Engineer: The target is glutaredoxin from Atlauavirus: MYTLYSKLNCSHCKAIENVFDLKNIPYTKKTLGLDFTKVEFMEQFGRTTFPRVVSNEGVVLGGASETVKILKEQGIL

The starting antibody Fv is: VH: EVQLVQSGAELKKPGESLKISCKASGYTSDKALNVWVRQMPGEGLEWMGSILQEFDVDRYSLSFEGRVTFSVDKSTTTAYLQWSSLKVSDSAIYYCARIVEDSDDVDTDIPWGQGTLVTVSS VL: DIVMTQSPSSLSASVGDRVTITCRASQSVGDKVNWYQQKPGKAPKVLIYAASKLQSGIPSRFSGSGSGSHFTLTISSLQPEDFATYYCQEFRLKGDHTFGQGTKVEIK

Predicted starting complex, target first:
């Protein structure tokens, strides 16, 4: 179970959602302004961009491209 | 407008390999889902699987997993469908389609290729 | 594992008739159903997407309705050029993109 930290109108967020959906990878999406604030995001991840993907174990995988690379290396994609 | 042009008809023998192509032209998005569909003679449409262009992430229908391989060349915007060892039962028309899941576009076309006839006989 | 079941498998109708084709999904697909027309020797053409939205360039005599697991395609006044086979398809990225078995419409 992955957690996707996203925002509205975010093409990279949509890209990783499409990957998870196509491969039937379970995830929870959290949306800026609905599920967390910008301050909370910066406290958790630092100054960075959307999306951020976090594993069930709490490991930050990164954005869309980094997540795909890691999951392919792990054989999950 | 996006147009899909597929490679020409193929006449093959059992056991041979084959790679057919589906080239997109016009304005295209790297967020495209490239879809492959089989139609056996006199039968309906059958989804074979799909590949997301942006990350080369694919999913095969259960019936086709292990039987075919999808790939995409981003530089030419061309999707490929490949067999390592054809069977007579692979004789069919193969269609490609291209779907963009990127935008809130209200008038989204779903272009289809013209089809590629594959005939496998001894 | 979504099965899309169309009804009827075929029908004959006269020009001007109202034609209704149904499609039932084995589980809920929300509004993620497309309808296609296919003429002999031609690639399929999208008529309706997202259950009820008319594809650009498609005549207004075609309409779609439904959500969840029951969907319909309606041709309000059948024309000679509507002789074709019609397919429904569930179209969720998580789904199997399964097509119905098709409905052949013959003009009497």
């Amino acid at each position: 179970m992955y957690t996707l930290y996203s925002k509205l109108n975010c093409s990279h967020c949509k890209a990783i959602e499409n990957v998870f959906d196509l491969k039937n990878i379970p995830y929870t999406k959290k949306t800026l302004g609905l599920d967390f604030t910008k301050v909370e995001f910066m406290e958790q991840f630092g100054r960075t961009t959307f999306p951020r993907v976090v594993s069930n174990e709490g490991v930050v995988l990164g954005g869309a491209s980094e997540t795909v690379k890691i999951l392919k290396e792990q054989g999950i994609l | 407008e996006v147009q899909l042009v597929q490679s020409g008809a193929e006449l093959k023998k059992p056991g041979e390999s084959l790679k057919i192509s589906c080239k997109a032209s016009g304005y295209t998005s790297d967020k495209a889902l490239n879809v492959w569909v089989r139609q056996m003679p006199g039968e309906g449409l059958e989804w074979m699987g799909s590949i997301l262009q942006e990350f080369d992430v694919d999913r095969y229908s259960l019936s086709f997993e292990g039987r075919v391989t999808f790939s995409v060349d981003k530089s030419t915007t061309t999707a490929y469908l490949q067999w390592s060892s054809l069977k007579v039962s692979d004789s069919a028309i193969y269609y490609c389609a291209r779907i963009v899941e990127d935008s809130d576009d209200v008038d989204t076309d779903i272009p289809w290729g013209q089809g590629t006839l594959v005939t496998v006989s001894s | 594992d979504i099965v899309m079941t169309q009804s009827p498998s075929s029908l004959s109708a006269s020009v001007g008739d109202r034609v209704t084709i149904t499609c039932r999904a084995s589980q809920s697909v929300g509004d993620k159903v497309n309808w296609y027309q296919q003429k002999p020797g031609k690639a399929p053409k999208v008529l309706i997407y997202a259950a009820s939205k008319l594809q650009s360039g498609i005549p207004s005599r075609f309409s779609g309705s439904g959500s969840g697991s029951h969907f319909t395609l309606t041709i309000s006044s059948l024309q000679p050029e509507d002789f074709a086979t019609y397919y429904c398809q569930e179209f969720r990225l998580k789904g199997d993109h399964t097509f119905g078995q098709g409905t052949k419409v013959e003009i009497k």

Analyst: Every structure and binding outcome here is a computed prediction, with no measured affinity behind it.

Engineer: Numbering each chain sequentially, what about heavy-chain isoleucine in place of Leu52 and glutamine in place of Val57?

Analyst: That mutant is a far poorer predicted binder than the starting design, our reference. Leu52 lies against the target's Asn18, Val19 and Leu22, and Val57 against its Val19 and Lys23. The mutant cannot be placed reliably; altered branching or added polarity may spoil this largely hydrophobic fit.

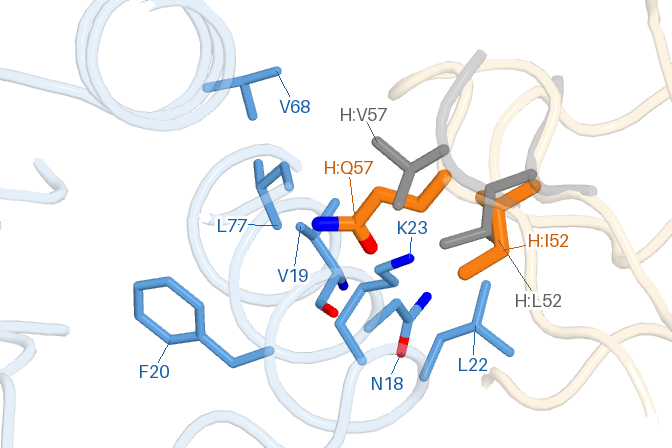
Heavy-chain Ile52 and Gln57 overlaid on the reference pose near target Val19, Leu22 and Lys23, with old side chains gray, new ones orange and target residues blue. Each close-up shows one of several predicted models, with close polar atoms joined by dashes; a bond that most other predictions lack is treated as absent in the text.

Engineer: And heavy-chain tyrosine in place of Asp58 and tryptophan in place of Arg59, with light-chain histidine in place of Lys94?

Analyst: A much poorer predicted binder, with no dependable pose. In the reference, Asp58's backbone hydrogen-bonds to target Lys23, Arg59 rests on target Leu22 and bonds to its backbone, and Lys94 forms a salt bridge with target Asp21. The rings probably cannot replace those long, charged side chains.

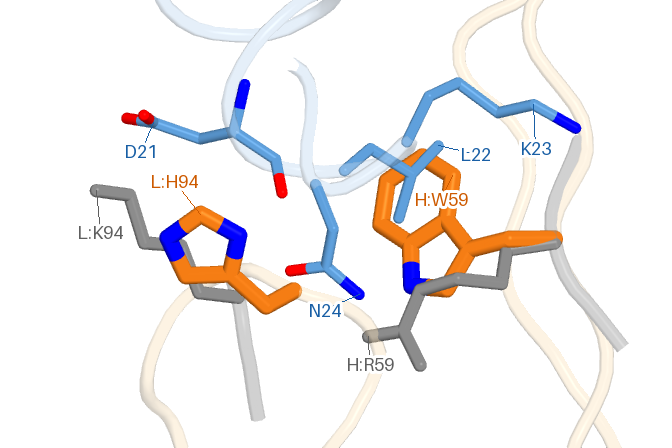
Light-chain His94 and heavy-chain Trp59 overlaid on the reference pose beside target Asp21 and Leu22.

Engineer: What about heavy-chain tryptophan in place of Leu33, proline in place of Phe55 and glutamate in place of Asp56?

Analyst: Again the predicted binder is far poorer, its position uncertain. Leu33 meets target Leu22, while Asp56 only grazes target Lys72. Phe55 covers the target's Ala15, Val19, Ala64, Ser65 and Val68, and its backbone bonds to Lys72. Proline there is a plausible culprit, removing the aromatic ring and constraining CDR-H2.

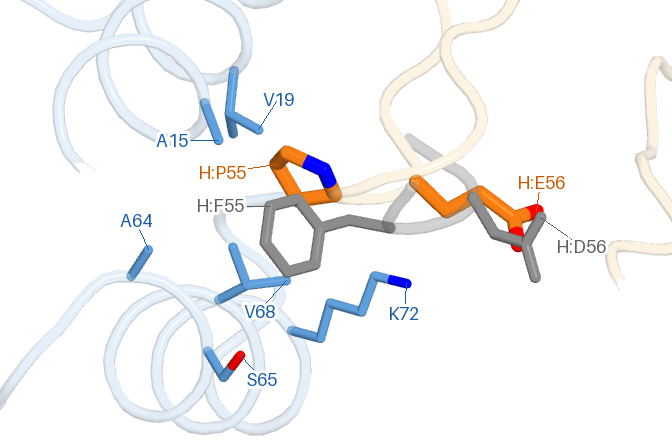
Heavy-chain Pro55 and Glu56 overlaid on the reference pose near target Val19, Val68 and Lys72.

Engineer: Suppose we put leucine in place of heavy-chain Phe55 and arginine in place of light-chain Leu93?

Analyst: We get a much poorer predicted binder, without a trustworthy pose. Leucine may underfill Phe55's patch, and arginine puts a charge where Leu93 nestles against target Asn18 and Asp21. Either could be responsible.

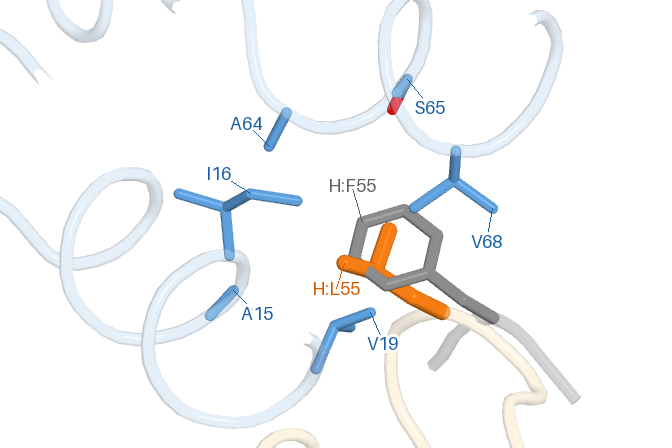
Heavy-chain Leu55 with target Ala15, Val19, Ala64 and Val68.

Engineer: How about leucine in place of heavy-chain Arg59 and serine in place of light-chain Lys94?

Analyst: This is a far poorer predicted binder too, and its placement is unresolved. Leucine's side chain cannot hydrogen-bond to target Leu22's backbone, and serine cannot form a salt bridge with target Asp21, so lost polar anchors are a likely cause.

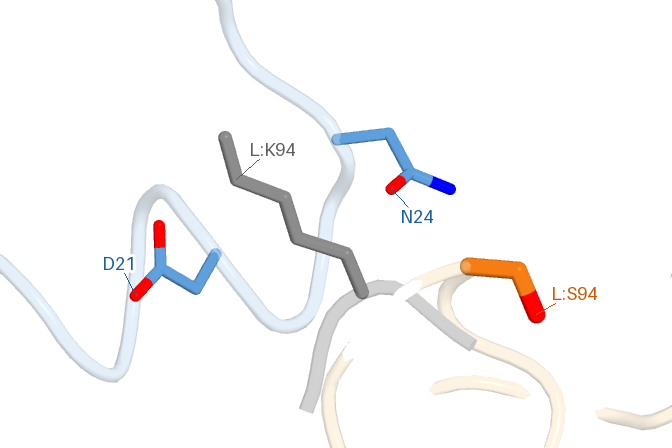
Light-chain Ser94 overlaid on the reference pose near target Asp21 and Asn24.

Engineer: And asparagine in place of heavy-chain Asp58, with light-chain isoleucine in place of Leu93 and leucine in place of Lys94?

Analyst: The mutant is a much poorer predicted binder, with no clear docking position. Asparagine could in principle keep Asp58's backbone bond, but isoleucine reshapes the contact with target Asn18, and Leu94 offers target Asp21 no positive charge.

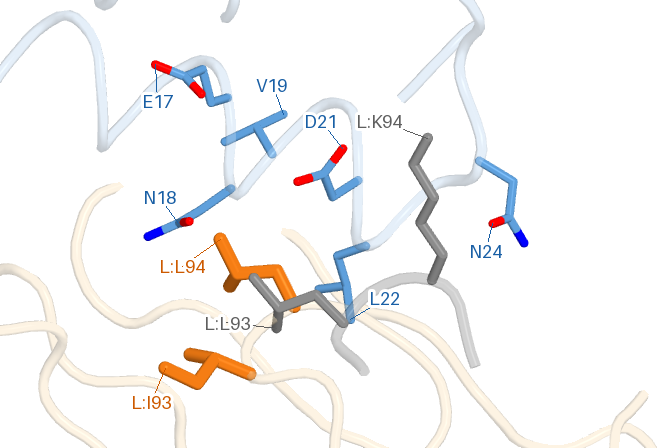
Light-chain Ile93 and Leu94 overlaid on the reference pose near target Asn18 and Asp21.

Engineer: What follows from heavy-chain asparagine in place of Asp56 and glutamate in place of Arg59?

Analyst: A far poorer predicted binder that cannot be positioned with confidence. Asp56 contributes little contact, so suspicion falls on glutamate, which reverses Arg59's charge and cannot donate a hydrogen bond to target Leu22's backbone.

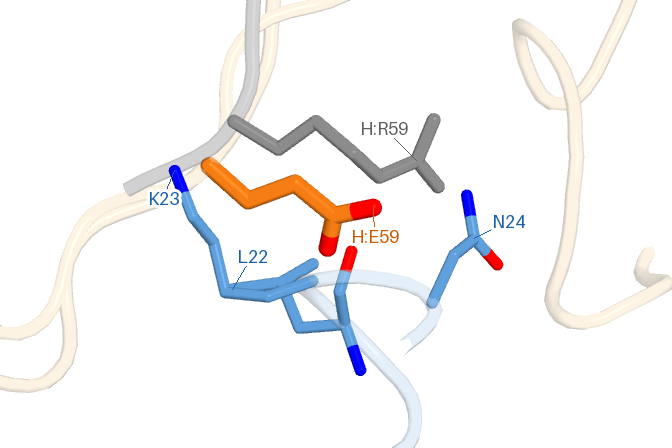
Heavy-chain Glu59 overlaid on the reference pose beside target Leu22, Lys23 and Asn24.

Engineer: What about light-chain isoleucine in place of Val29 and arginine in place of Lys94?

Analyst: That is a better predicted binder, and it becomes the reference. Arg94 keeps the salt bridge to target Asp21, adds contact with Asn24 and hydrogen-bonds to Ile25's backbone. Its broad guanidinium group can serve several partners, which probably explains the gain. Position 29 makes no sustained target contact before or after, though an indirect effect is possible.

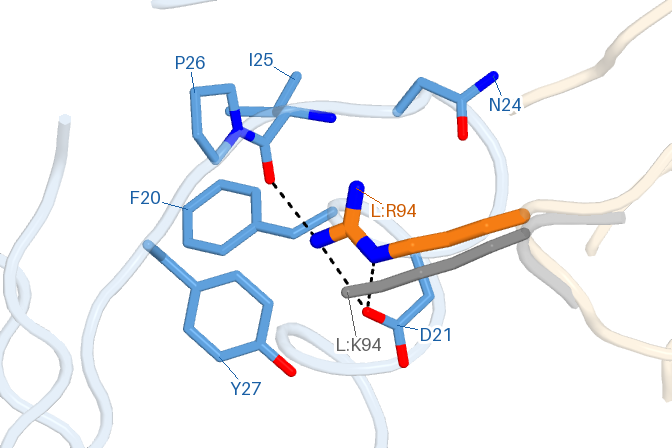
Light-chain Arg94 with target Asp21, Asn24 and Ile25.

Engineer: And heavy-chain histidine in place of Ser50, leucine in place of Phe55 and arginine in place of Asp58?

Analyst: Against the new reference, it is a far poorer predicted binder, with no reliable pose. Ser50 just brushes target Leu22, so histidine may crowd it. Leucine again removes Phe55's ring, and Arg58 brings positive charge near target Lys23.

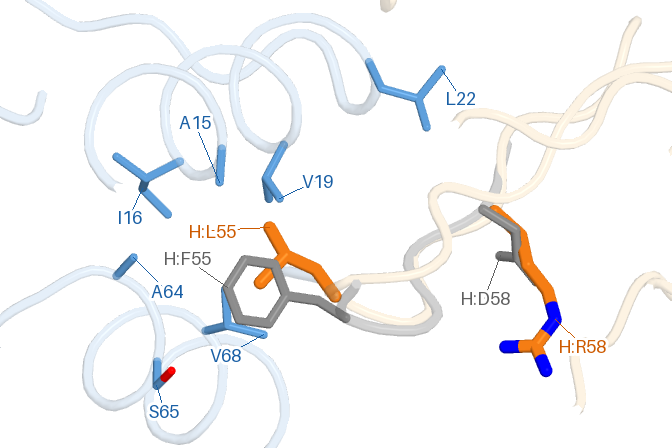
Heavy-chain Leu55 and Arg58 overlaid on the reference pose with target Val19, Leu22 and Val68.

Engineer: How does heavy-chain tryptophan in place of Phe55 fare, with serine in place of Asp58?

Analyst: It makes a poorer predicted binder. Trp55 covers the same patch, and both positions keep their backbone bonds, but heavy-chain Lys31 loses target Ala15. An aromatic ring seems able to preserve the pose; the contacts say little about the decline.

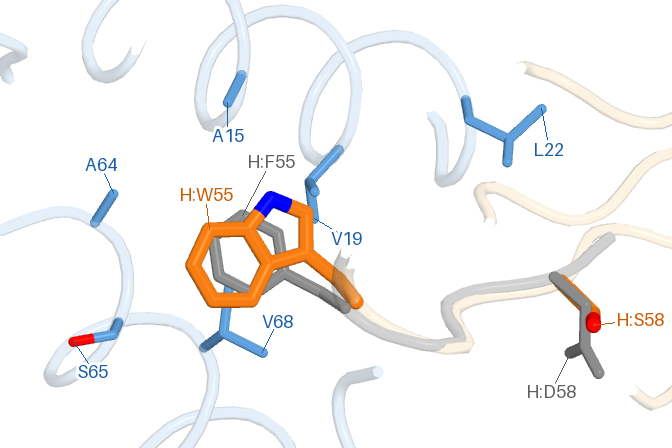
Heavy-chain Trp55 and Ser58 with target Ala15, Val19, Leu22 and Val68.

Engineer: What about heavy-chain glutamine in place of Lys31 and isoleucine in place of Val57, plus threonine in place of light-chain Arg94?

Analyst: The result is a poorer predicted binder. Ile57 additionally reaches target Leu77, but Gln31 loses target Ser11, and heavy-chain Phe55 slips off target Ala15 and Val19. Thr94 still touches target Asp21, without the salt bridge or the links to Asn24 and Ile25. The losses apparently outweigh the added contact.

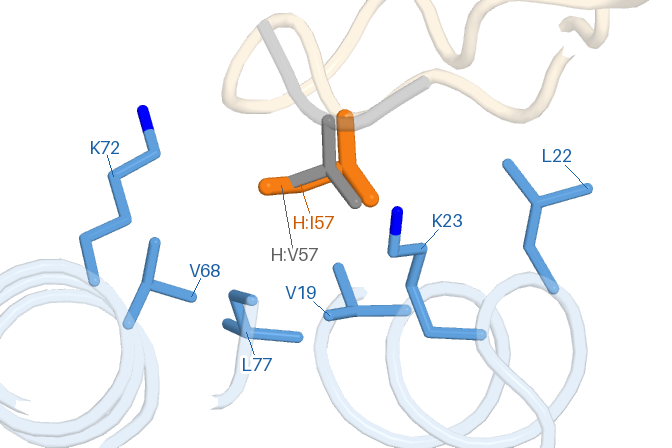
Heavy-chain Ile57 with target Val19, Lys23 and Leu77.

Engineer: And heavy-chain isoleucine in place of Val57 with proline in place of Arg59?

Analyst: That gives a much poorer predicted binder, whose pose is uncertain. Ile57 allowed a defined pose in the previous mutant, so proline is the likelier problem: it lacks Arg59's hydrogen-bond donors for target Leu22 and may distort the backbone.

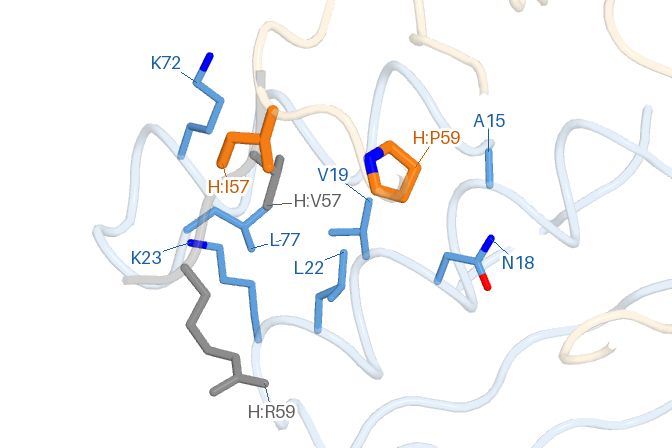
Heavy-chain Ile57 and Pro59 with target Val19, Leu22 and Lys23.

Engineer: Take heavy-chain aspartate in place of Glu54 and asparagine in place of Asp104, with tyrosine in place of light-chain Leu93.

Analyst: The predicted binder is far poorer. Leu93 sits against target Asn18, Asp21 and Leu22, whereas Tyr93 holds no lasting contact, and neighboring Arg94 loses its bond to target Ile25. The ring may not fit. The heavy-chain swaps alter only glancing contacts: position 54 leaves target His12, and 104 shifts from target Lys14 to Asn9.

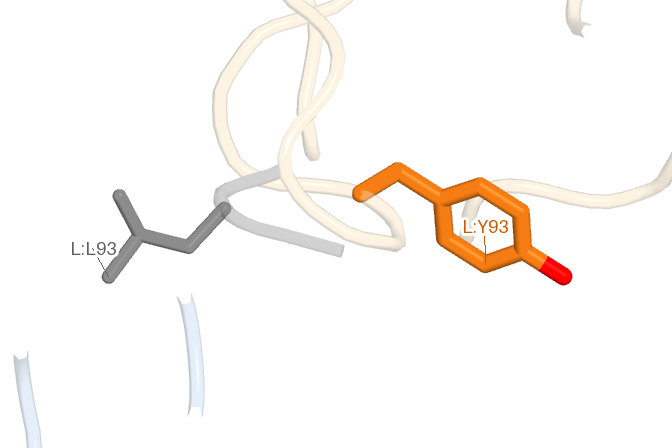
Light-chain Tyr93, with the reference overlaid on the mutant's pose and no target residue close enough to draw.

Engineer: What about glutamate in place of heavy-chain Asp56 and asparagine in place of light-chain Arg92?

Analyst: It is about as good a predicted binder, so the reference stands. Position 56 still only skims target Lys72, and position 92 has no persistent target contact either way. Heavy-chain Phe55 loses target Val19 without evident cost.

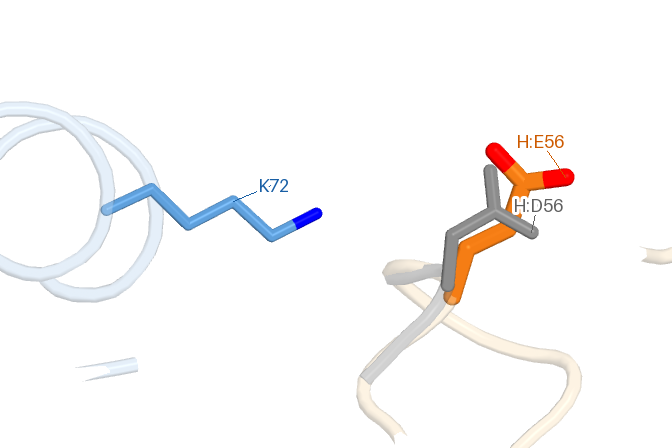
Heavy-chain Glu56 beside target Lys72.

Engineer: And heavy-chain glutamine in place of Glu54 and lysine in place of Glu101, with glutamine in place of light-chain His97?

Analyst: This one is a better predicted binder and takes over as the reference. Lys101 keeps the backbone bond to target Asn18, Gln54 brushes target Ala15 but no longer His12, and position 97 still makes no regular contact. The contacts don't explain the gain, though less negative charge might suit the target helix carrying Glu17 and Asp21.

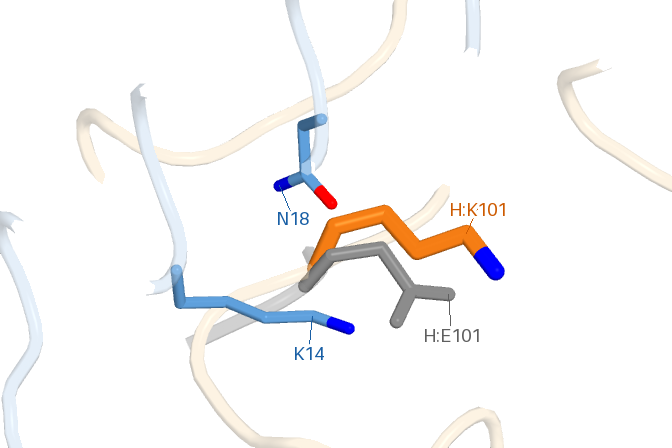
Heavy-chain Lys101 with target Lys14 and Asn18.

Engineer: What about glycine in place of heavy-chain Phe55 and aspartate in place of light-chain Leu93?

Analyst: A far poorer predicted binder emerges, with no credible pose. Glycine leaves Phe55's hydrophobic patch uncovered, while aspartate replaces a nonpolar contact with a charge that probably repels target Asp21.

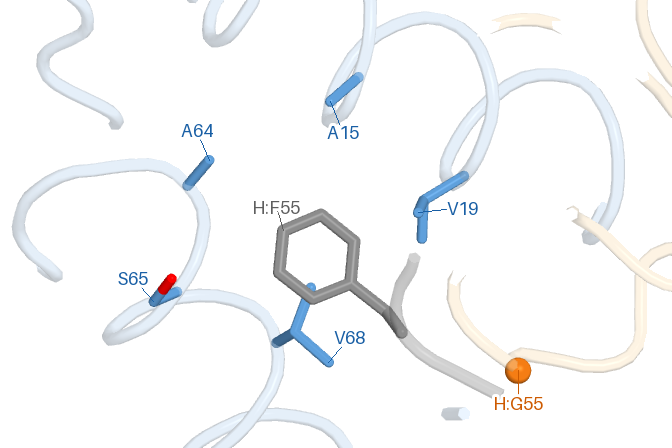
Heavy-chain Gly55 overlaid on the reference pose near target Val19, Ala64 and Val68.

Engineer: And heavy-chain glutamate in place of Asp56 with proline in place of Val106?

Analyst: That mutant is a better predicted binder, so both swaps stay. Glu56 still grazes target Lys72, and neither residue at 106 engages the target consistently. Heavy-chain Leu33 even loses target Leu22, and Phe55 loses Ala15, so contacts don't account for the improvement. Proline might stiffen CDR-H3 helpfully, but its effect isn't isolated.

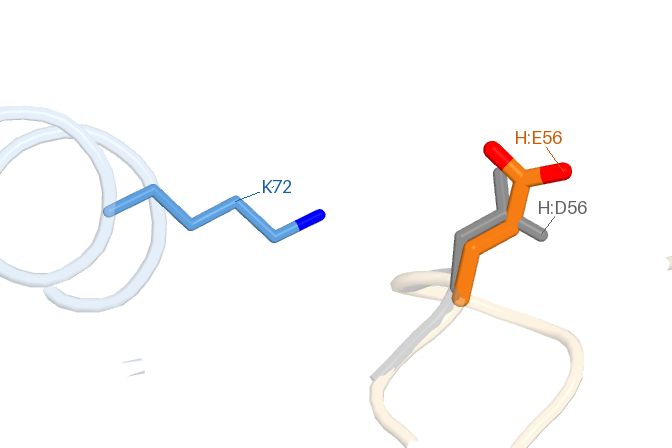
Heavy-chain Glu56 near target Lys72.

Engineer: Which design comes out best overall?

Analyst: That last mutant, a far better predicted binder than the start, with a confidently modelled interface. It carries heavy-chain Gln54, Glu56, Lys101 and Pro106, and light-chain Ile29, Arg94 and Gln97: VH: EVQLVQSGAELKKPGESLKISCKASGYTSDKALNVWVRQMPGEGLEWMGSILQQFEVDRYSLSFEGRVTFSVDKSTTTAYLQWSSLKVSDSAIYYCARIVKDSDDPDTDIPWGQGTLVTVSS VL: DIVMTQSPSSLSASVGDRVTITCRASQSIGDKVNWYQQKPGKAPKVLIYAASKLQSGIPSRFSGSGSGSHFTLTISSLQPEDFATYYCQEFRLRGDQTFGQGTKVEIK

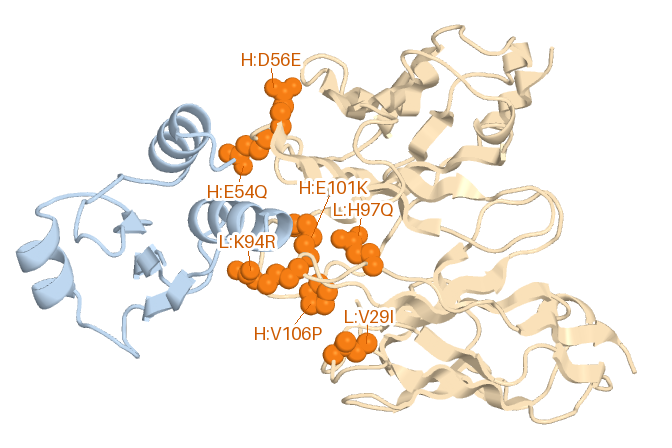
The final complex, with the target pale blue, the binder pale orange and side chains that differ from the start as orange spheres.

Engineer: What does this target want from a binder?

Analyst: The predictions favor nonpolar side chains along its helices: heavy-chain Leu52 and Val57 around target Val19, heavy-chain Phe55 against target Ala64, Ser65 and Val68, and light-chain Leu93 against target Asn18, Asp21 and Leu22.

They also favor long, positive hydrogen-bond donors. Heavy-chain Arg59 reaches target Leu22's backbone, while light-chain Arg94 pairs with target Asp21, bonds to Ile25's backbone and lies against Asn24 and Tyr27. Heavy-chain positions 55, 58 and 101 use their backbones to hold target Lys72, Lys23 and Asn18, respectively. Heavy-chain Asp104 forms a salt bridge with target Lys14, though it sits close to the like-charged Glu17.

Since the swaps come in groups, individual blame is tentative. Still, the predictions argue against replacing heavy-chain Arg59, shrinking heavy-chain Phe55, putting charge or bulk at light-chain 93, or giving up the positive charge at light-chain 94.